Side-chain swaps in a minibinder against a DUF4124 domain-containing protein

The target was a DUF4124 domain-containing protein from Lamprocystis.

Target sequence: MRLSSDTRWLLRVCPGVLAALLAGQPAAEEAAVQVYECHQGGKVTFSDEPCVGTEQTVKIDYSRPDAAQGEDAAFAAQAAEAQAGAVAQAAVLDSEILNLEQQITNQQTERDARVAALRQQLAQGTEDPNPSAWQAAMNQQIDATYNNYNDTILAQRRRLDQLQAQRQSLGSQGQR

Starting binder sequence: DQLDRIIRPLRLEIRAIARALARARARGGSDDDEALVRSLRRQLRQLRPALDQVIKNNDNNKDNNDD

Modelled complex:
Amino acid sequence: MRLSSDTRWLLRVCPGVLAALLAGQPAAEEAAVQVYECHQGGKVTFSDEPCVGTEQTVKIDYSRPDAAQGEDAAFAAQAAEAQAGAVAQAAVLDSEILNLEQQITNQQTERDARVAALRQQLAQGTEDPNPSAWQAAMNQQIDATYNNYNDTILAQRRRLDQLQAQRQSLGSQGQR
Amino acid sequence: DQLDRIIRPLRLEIRAIARALARARARGGSDDDEALVRSLRRQLRQLRPALDQVIKNNDNNKDNNDD
Repeated sequence: MRLSSDTRWLLRVCPGVLAALLAGQPAAEEAAVQVYECHQGGKVTFSDEPCVGTEQTVKIDYSRPDAAQGEDAAFAAQAAEAQAGAVAQAAVLDSEILNLEQQITNQQTERDARVAALRQQLAQGTEDPNPSAWQAAMNQQIDATYNNYNDTILAQRRRLDQLQAQRQSLGSQGQR
Repeated sequence: DQLDRIIRPLRLEIRAIARALARARARGGSDDDEALVRSLRRQLRQLRPALDQVIKNNDNNKDNNDD
């Protein structure tokens, strides 16, 4: 059996085959990142999966203008990662602030609409045999409506103040 | 509308990073390129969840307004 000649050729090719496997899978490193730029109807989105349907290719751009080079690559990389973290946190805080402001506005609008409806019923009067008790119950319901909504709004305002303080702290870090 | 002011800069940053990542992979092989690839992946891991959260916040806000 003459298998040793094949073994010698495999030993010569083993370093090249391992390198070829690594070189043959630059896409494996790209798949590990799993980020695709999808162009769908003029919208640009980013996904961990290949784009669905009208996927498209990112036209490979060269590099970010401030990409690190040379011996300082680790320092520049750490700075870029810190900046990406700050940008991410600012974007989330800004969106949470906007969402909370809209929720407060919605609560105020809903409160006012419910109180207005109760006041309209009160003004129309009642056929109840005890109109004084009916009127007291309606006023009590109006007061309860104010208190319930205002308690929620107050809690939301305190949360909003916290988010705005966190957001300002990020801006101060960027200044100095 | 106001959320577009948050979403658009975030998408542009992610796009720039994704392009730089693709270029670094195409060069291949050097220690500097491997370090750049790892850094850009970490940046995307921070920015992509933020974009998803901003979009989720917008969808929650629309649901509240529809009621």

All structures and binding outcomes described here were computed rather than measured.

The first mutant, p.Leu47Ile, was predicted to weaken binding to the target. On the binder's second helix, Leu47 rested against target Ala84, Val87 and Ala88, and isoleucine reached the same patch. The binder shifted, however, and lost the hydrogen bonds from its Gln46 to the backbone of target Glu81 and from its Asn65 to target Asn106. Isoleucine branches closer to the backbone than leucine, which may have suited this shallow surface less well. Leu47 stayed.

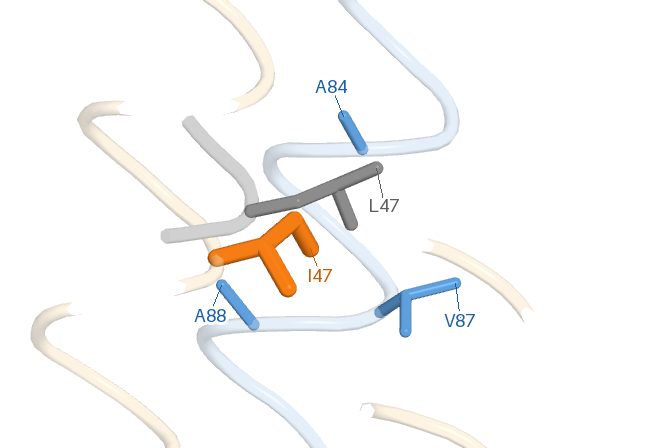
The p.Leu47Ile swap beside target Ala84, Val87 and Ala88, with the old side chain in gray, the new one in orange and target residues in blue. The close-ups each come from a single predicted structure, whose polar contacts are dashed; the discussion ignores those that don't recur across predictions.

Under p.Gln2Lys + p.Arg23Glu + p.Arg48Ile, predicted affinity held steady. On the binder's first helix, Lys2 lay against target Leu98 as glutamine had, while Glu23 settled against target Tyr62 and Arg64, where arginine had only grazed target Ile60 and Tyr62. Binder position 48 had no lasting contact in either form. The new packing brought no net gain, and the swaps were dropped.

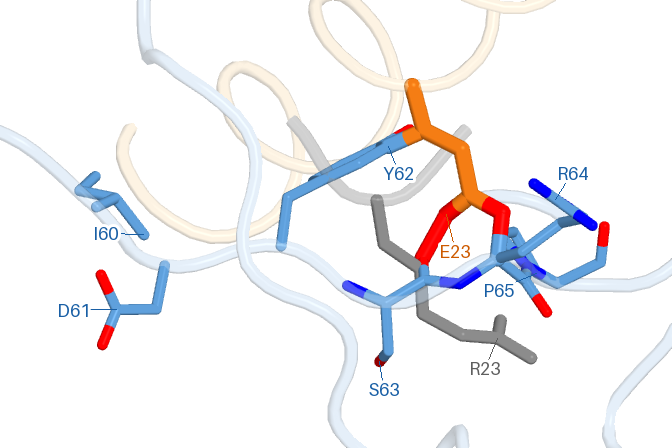
The p.Arg23Glu swap with the target stretch from Ile60 to Pro65.

With p.Leu21Val + p.Arg23Met, modelled binding fell steeply. Both sites lay on the binder's first helix, where Leu21 had no regular target partner and Arg23 only marginal ones. The mutant could not be placed reliably on the target, so contacts could not explain the loss. Valine's weak preference for helices might have unsettled the binder itself, but neither swap was tested alone. The starting design remained the running best.

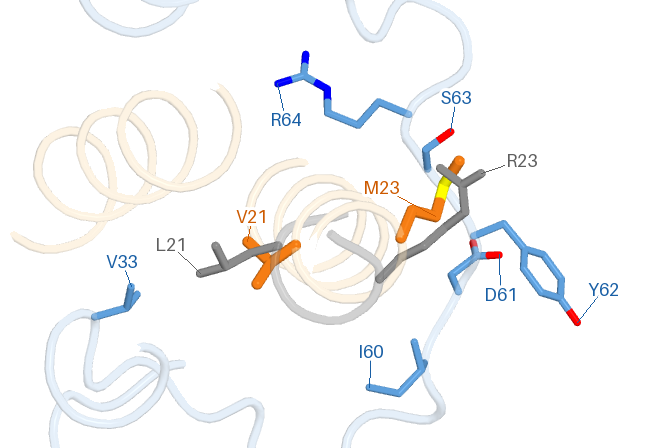
The p.Leu21Val + p.Arg23Met mutant laid onto the earlier pose, near target Val33 and Ile60 to Arg64.

Under p.Asp31Arg + p.Ala35Ile, predicted binding was better. Neither original residue, early in the binder's second helix, had engaged the target consistently. Arg31 still did not, but Ile35 reached target Ala74. At the helix's other end, binder Asn61 eased away from target Gln102, and binder Asn65 lost its hydrogen bond to target Asn106. Added nonpolar packing plausibly outweighed those losses, although the charge reversal may also have mattered. This mutant became the running best.

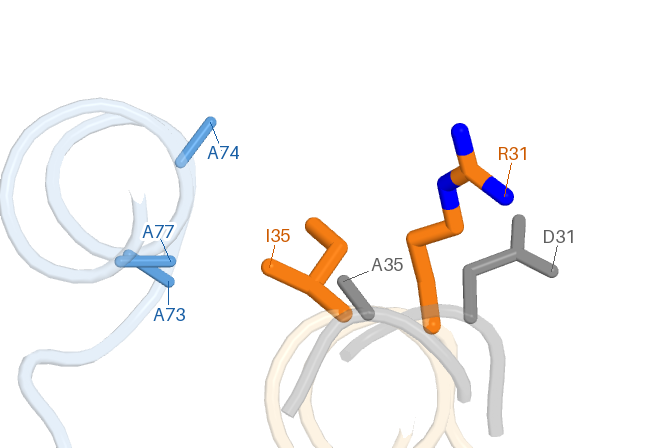
The p.Asp31Arg + p.Ala35Ile swaps near target Ala73, Ala74 and Ala77, with the old binder laid onto the new pose.

The expected effect of p.Arg5Trp + p.Ala50Trp + p.Asn61Gln on affinity was severely detrimental. Binder Ala50 had sat against target Ala88, whereas binder Arg5 had no stable partner and binder Asn61 only brushed target Asn99 and Gln102. No trustworthy complex emerged for the mutant. Tryptophan in an alanine's space at the middle of the interface was a likely cause, though it was not isolated. All three swaps were discarded.

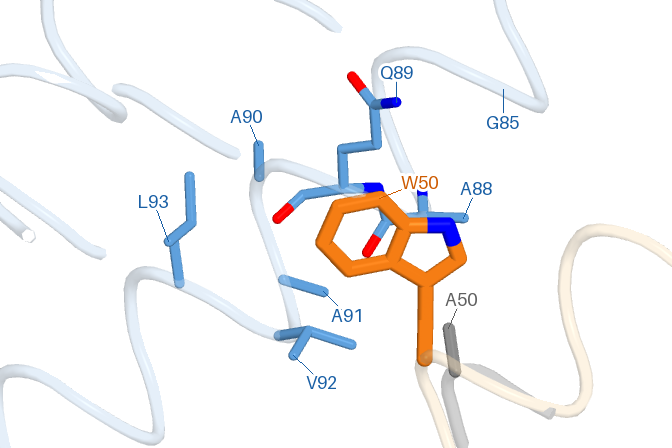
The p.Ala50Trp swap laid onto the earlier pose, among target Gly85 and Ala88 to Leu93.

The swap p.Leu3His was predicted to strengthen binding. Near the start of the binder's first helix, Leu3 had leaned on target Ser95 and Leu98. Histidine preserved that packing and added hydrogen bonds to target Ser95 and Asn99, while the backbone of binder Asn57 also bonded to target Asn99. A ring that can both pack and hydrogen-bond probably suited this partly polar patch better than a hydrocarbon did. His3 joined the running best.

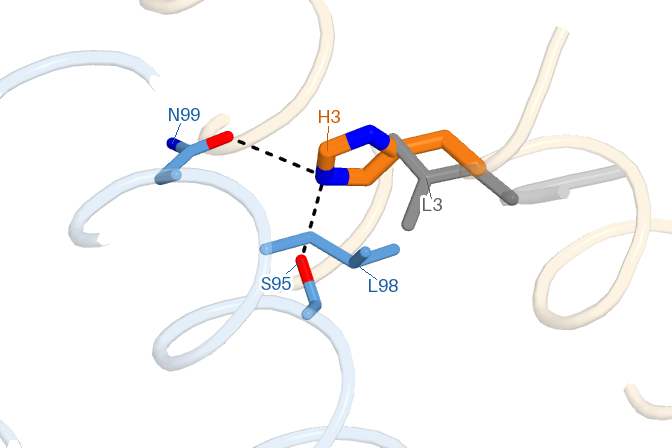
The p.Leu3His swap with target Ser95, Leu98 and Asn99.

Under p.Arg42Lys, computed affinity stayed about level. Lysine, on the binder's second helix, reproduced arginine's packing and salt bridge with target Glu81, so either positive side chain seemed adequate. Binder Gln46 lost its hydrogen bond to that glutamate's backbone without evident cost, suggesting that this bond alone did not explain the p.Leu47Ile result. Arg42 was retained.

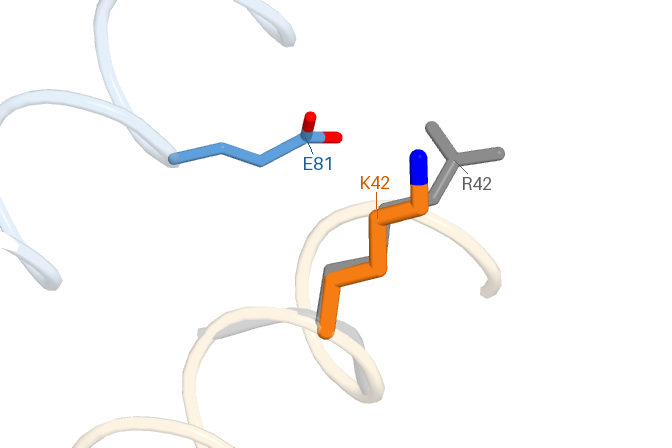
The p.Arg42Lys swap beside target Glu81, with the old binder laid onto the new pose.

With p.Gln2Asn + p.Arg15Gln, predicted binding stayed put. Binder Asn2, though shorter than glutamine, still met target Leu98. Further along the first helix, Arg15 had formed a salt bridge with target Glu37, whereas neutral Gln15 merely skimmed target Val35. That bridge appeared dispensable, and neither swap was carried forward.

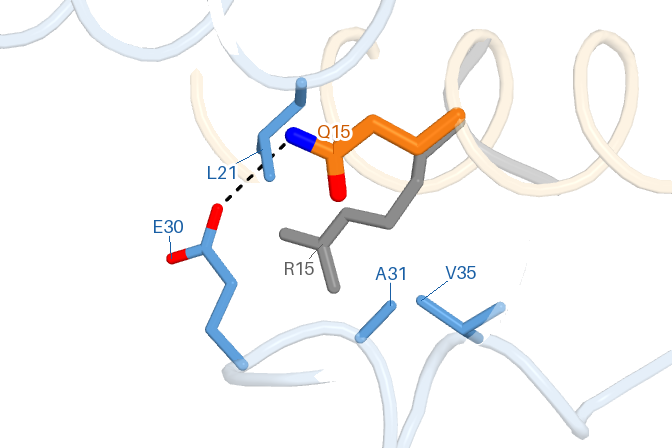
The p.Arg15Gln swap near target Leu21, Glu30, Ala31 and Val35, with the old binder laid onto the new pose.

Under p.Leu44Phe + p.Gln46His, modelled binding was essentially unaffected. Binder Leu44 had made no sustained contact, and phenylalanine only grazed target Val35, Phe46 and Asp48. Binder His46 gave up glutamine's hydrogen bonds to the backbone of target Glu81 and Gly85, but kept the packing on Gly85 and extended it to target Ala84. Packing may have compensated for the lost bonds. The running best did not change.

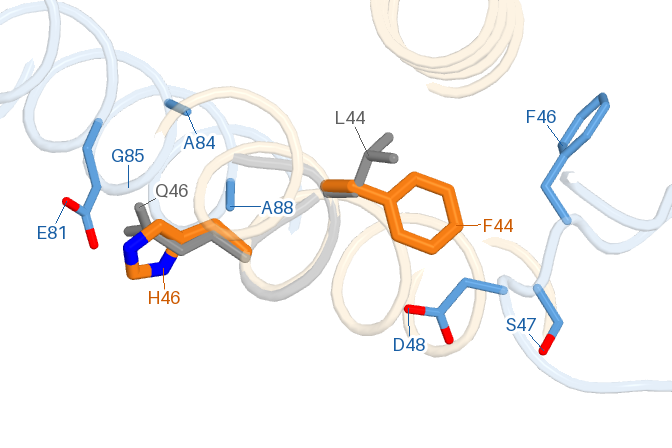
The p.Leu44Phe + p.Gln46His swaps near target Phe46, Asp48, Glu81, Ala84 and Gly85, with the old binder laid onto the new pose.

The expected effect of p.Asn61His on affinity was negligible. Late in the binder's second helix, Asn61 lay against target Asn99 in the running best, and histidine met target Gln102 instead. Exchanging one neighbour for another apparently added little, and the swap was set aside.

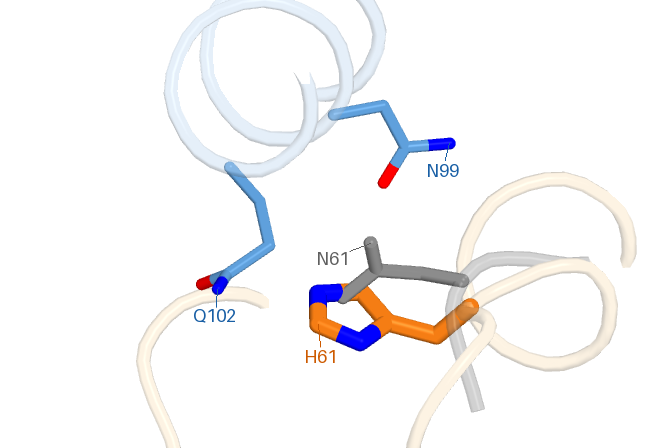
The p.Asn61His swap with target Asn99 and Gln102, the old binder laid onto the new pose.

The swap p.Ala50Ile was predicted to weaken binding greatly. Isoleucine kept alanine's contact with target Ala88 and added target Val92, but the binder moved. Its His3 lost the hydrogen bond to target Asn99, its Gln46 lost the one to the backbone of target Glu81, and its Val54 left target Ala91. The extra bulk probably acted as a wedge between closely fitted helices, gaining a local contact at the expense of others. Ala50 stayed.

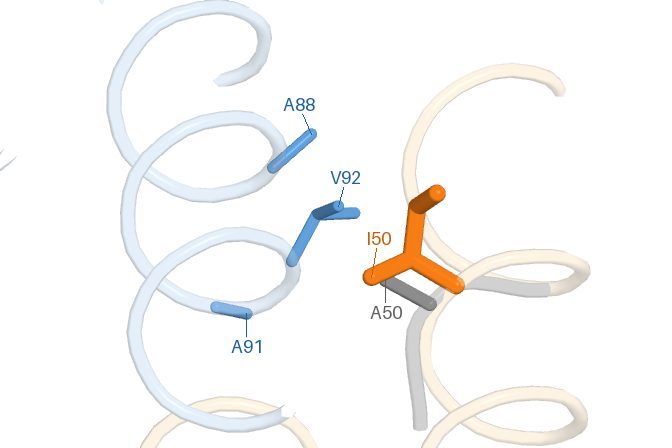
The p.Ala50Ile swap with target Ala88, Ala91 and Val92.

Under p.Arg41Met + p.Ala50Thr, predicted affinity went down. Binder Met41 made glancing contact with target Tyr62, where arginine had held no partner. Binder Thr50 still sat on target Ala88, but binder Gln46 again lost its bond to the backbone of target Glu81. Even a small branched side chain may have been too much at position 50, although the methionine could have shared the blame. Neither swap was kept.

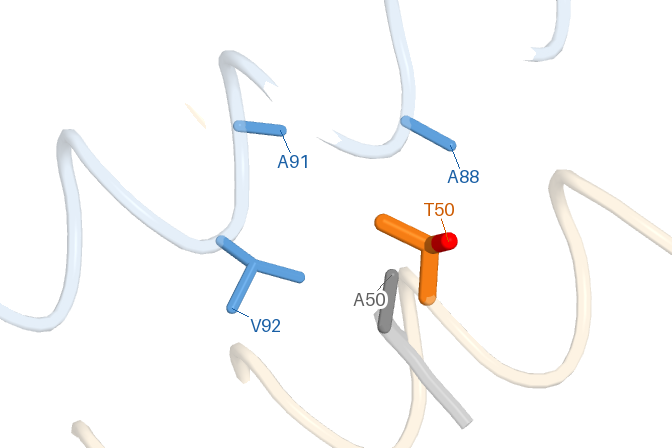
The p.Ala50Thr swap with target Ala88, Ala91 and Val92.

With p.Asn58Tyr, computed binding stayed about where it was. Neither side chain at this site on the binder's second helix held on to the target, so the aromatic ring presumably had nothing to offer the interface. Binder Asn61 picked up a hydrogen bond to target Asn99 without apparent benefit, and the running best stood.

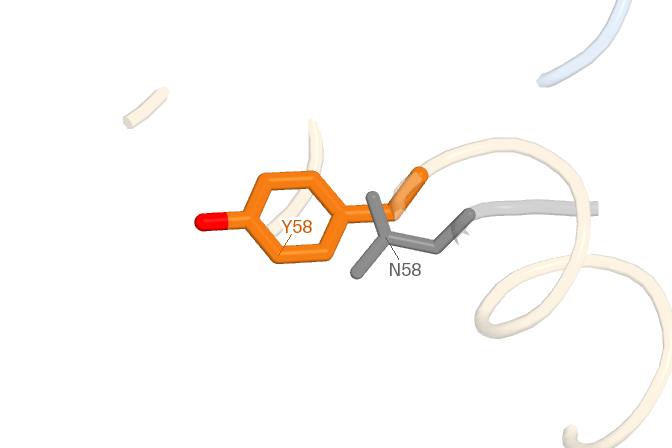
The p.Asn58Tyr swap, with no target residue near enough to draw.

Under p.Pro9Glu + p.Ala18Ser + p.Asn61Phe, binding was predicted to be better. Where binder Asn61 had met only target Asn99, phenylalanine spread across target Leu98, Asn99 and Gln102. Binder Asn65 gained packing and a hydrogen bond with target Gln102, while binder His3 lost its bond to target Ser95. Binder positions 9 and 18 had no persistent contacts before or after. The ring's broad coverage was a plausible cause, but removing a proline could also have steadied the first helix, so no single swap earned the credit. All three entered the running best.

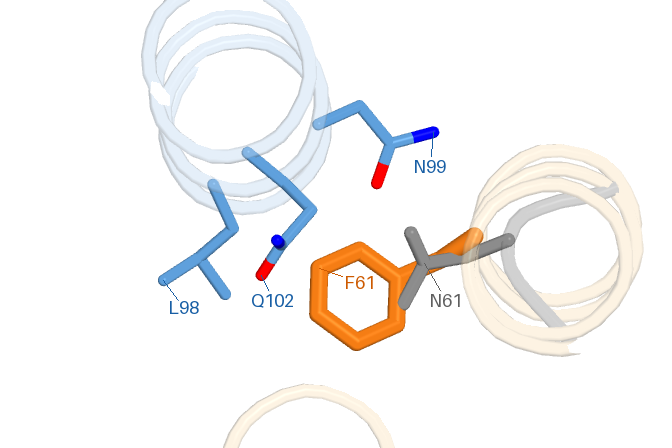
The p.Asn61Phe swap with target Leu98, Asn99 and Gln102, the old binder laid onto the new pose.

For p.Asp32Arg, no appreciable effect on affinity was expected. Early in the binder's second helix, Asp32 had rested on target Ala73, which arginine scarcely reached. Neither formed a salt bridge, which may explain why this edge position tolerated a reversed charge. Asp32 remained.

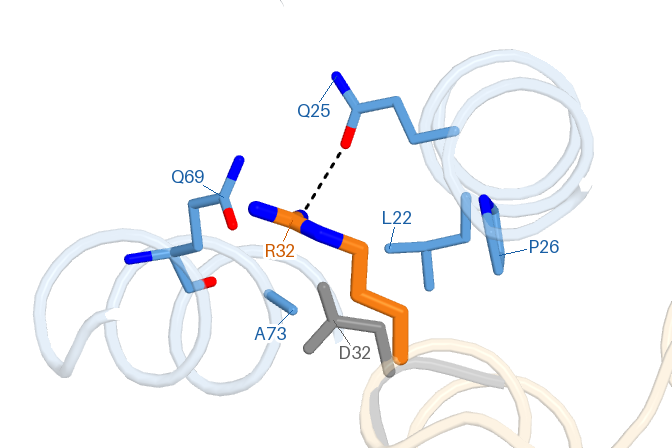
The p.Asp32Arg swap near target Leu22, Gln25, Pro26, Gln69 and Ala73, with the old binder laid onto the new pose.

The pair p.Arg42Lys + p.Asn57Asp weakened predicted binding. Binder Lys42 maintained the salt bridge with target Glu81. Binder Asp57 kept asparagine's hydrogen bonds to target Ser95 and Asn99 and also packed against Ser95, but binder Ile6 slipped off that serine and binder Val54 off target Val92. Because p.Arg42Lys alone had been neutral in an earlier design, suspicion fell on the aspartate, whose charge may have been costly to bury near target Glu96. Both swaps were dropped.

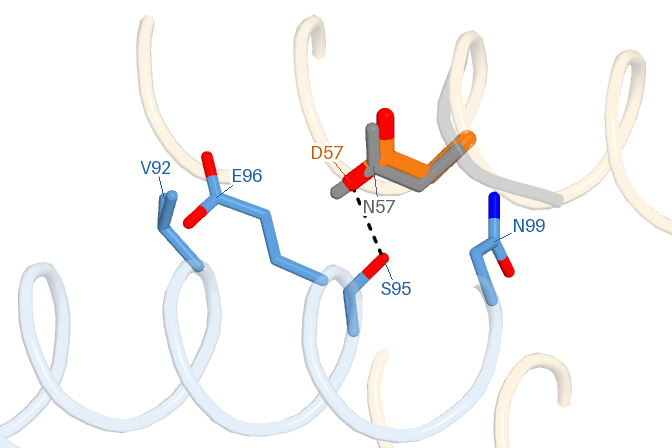
The p.Asn57Asp swap with target Val92, Ser95, Glu96 and Asn99, the old binder laid onto the new pose.

Under p.Glu9Tyr + p.Gln43Arg + p.Ala50Val, modelled affinity dropped sharply. Binder Tyr9 found target Val35, Phe46 and Ile60, where glutamate had no partner. Binder Arg43 added target Tyr62 to glutamine's contacts with target Ala80, Glu81 and Ala84, and binder Val50 reached target Val92 as well as Ala88. Despite further gains at binder His3 and Leu12, the central fit suffered: binder Leu47 left target Ala84, binder Ile6 left target Ser95, and binder Ser39 lost its hydrogen bond to the backbone of target Ala77. This was consistent with another wedge at position 50, though valine was not tested alone. The mutant was discarded.

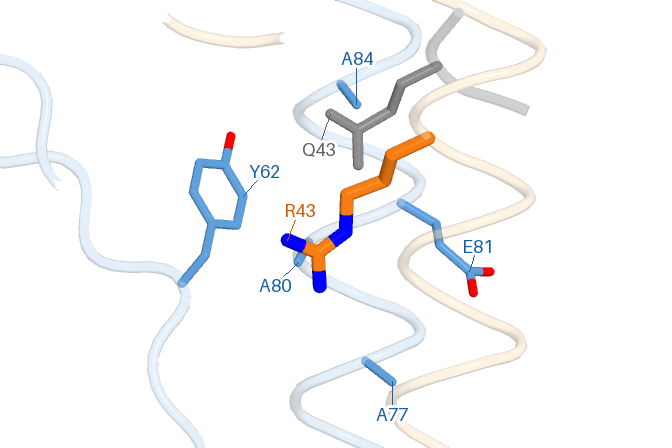
The p.Gln43Arg swap with target Tyr62, Ala77, Ala80, Glu81 and Ala84.

With p.Arg27Gln + p.Arg42Gln + p.Phe61Tyr, predicted binding hardly moved. Binder Gln27 brushed target Ser63 and Arg64, where arginine had no lasting contact, and binder Tyr61 covered the same residues as phenylalanine. Binder Gln42 lay against target Glu81 without a salt bridge, while binder Gln46 gained packing on target Gly85. The bridge therefore seemed inessential, unless the other changes masked its loss. None of these swaps was adopted.

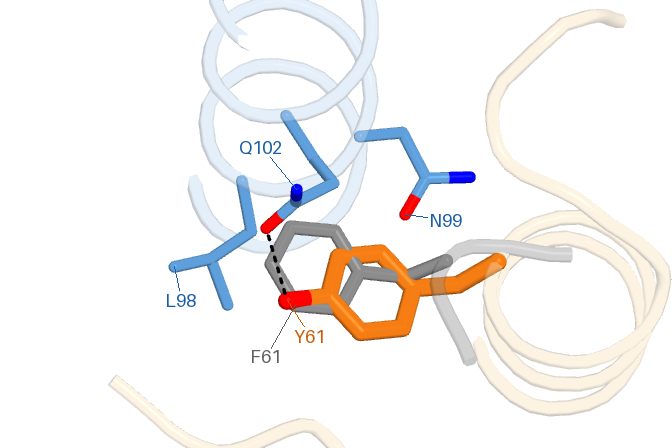
The p.Phe61Tyr swap with target Leu98, Asn99 and Gln102.

The best design overall carried p.Leu3His + p.Pro9Glu + p.Ala18Ser + p.Asp31Arg + p.Ala35Ile + p.Asn61Phe. It had a confidently modelled interface and was predicted to bind far better than the starting design.

Final binder sequence: DQHDRIIRELRLEIRAISRALARARARGGSRDDEILVRSLRRQLRQLRPALDQVIKNNDNFKDNNDD

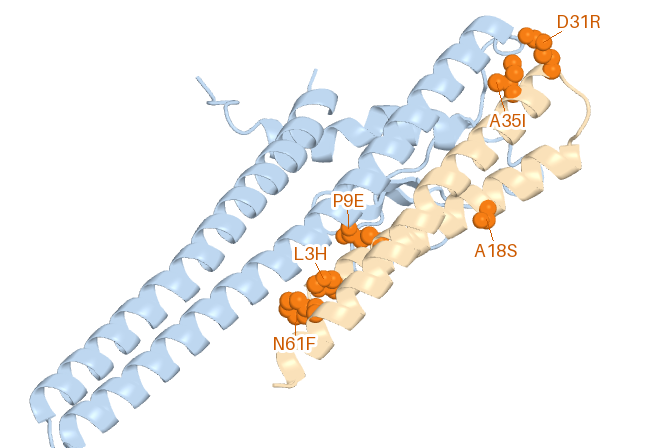
The whole final complex, with the target in pale blue, the binder in pale orange and side chains that differ from the start as orange spheres.

Taken together, the predictions favored a binder lying close along the target's alanine-rich helical face, from Ala73 to Gln102. At the centre, they preferred leucine at binder position 47, against target Ala84, Val87 and Ala88, and a small alanine at position 50. Binder Ile6, Leu10 and Val54 supplied nonpolar packing around target Ala91, though they were never varied. Where the target turned more polar, at Ser95 and Asn99, the favored binder residues were hydrogen-bonding His3 and, less certainly, neutral Asn57. Nonpolar Ile35 and an aromatic ring at binder position 61 covered the two ends, although each arrived with other swaps. Binder Ser39, Arg42, Gln43 and Gln46 surrounded target Glu81, with positions 42 and 46 tolerating some change.

The predictions disfavored isoleucine at binder position 47, probably a negative charge at 57, the valine and methionine pair at 21 and 23, and every mutant that enlarged Ala50. They favored preserving the close central fit over adding contacts that disturbed it.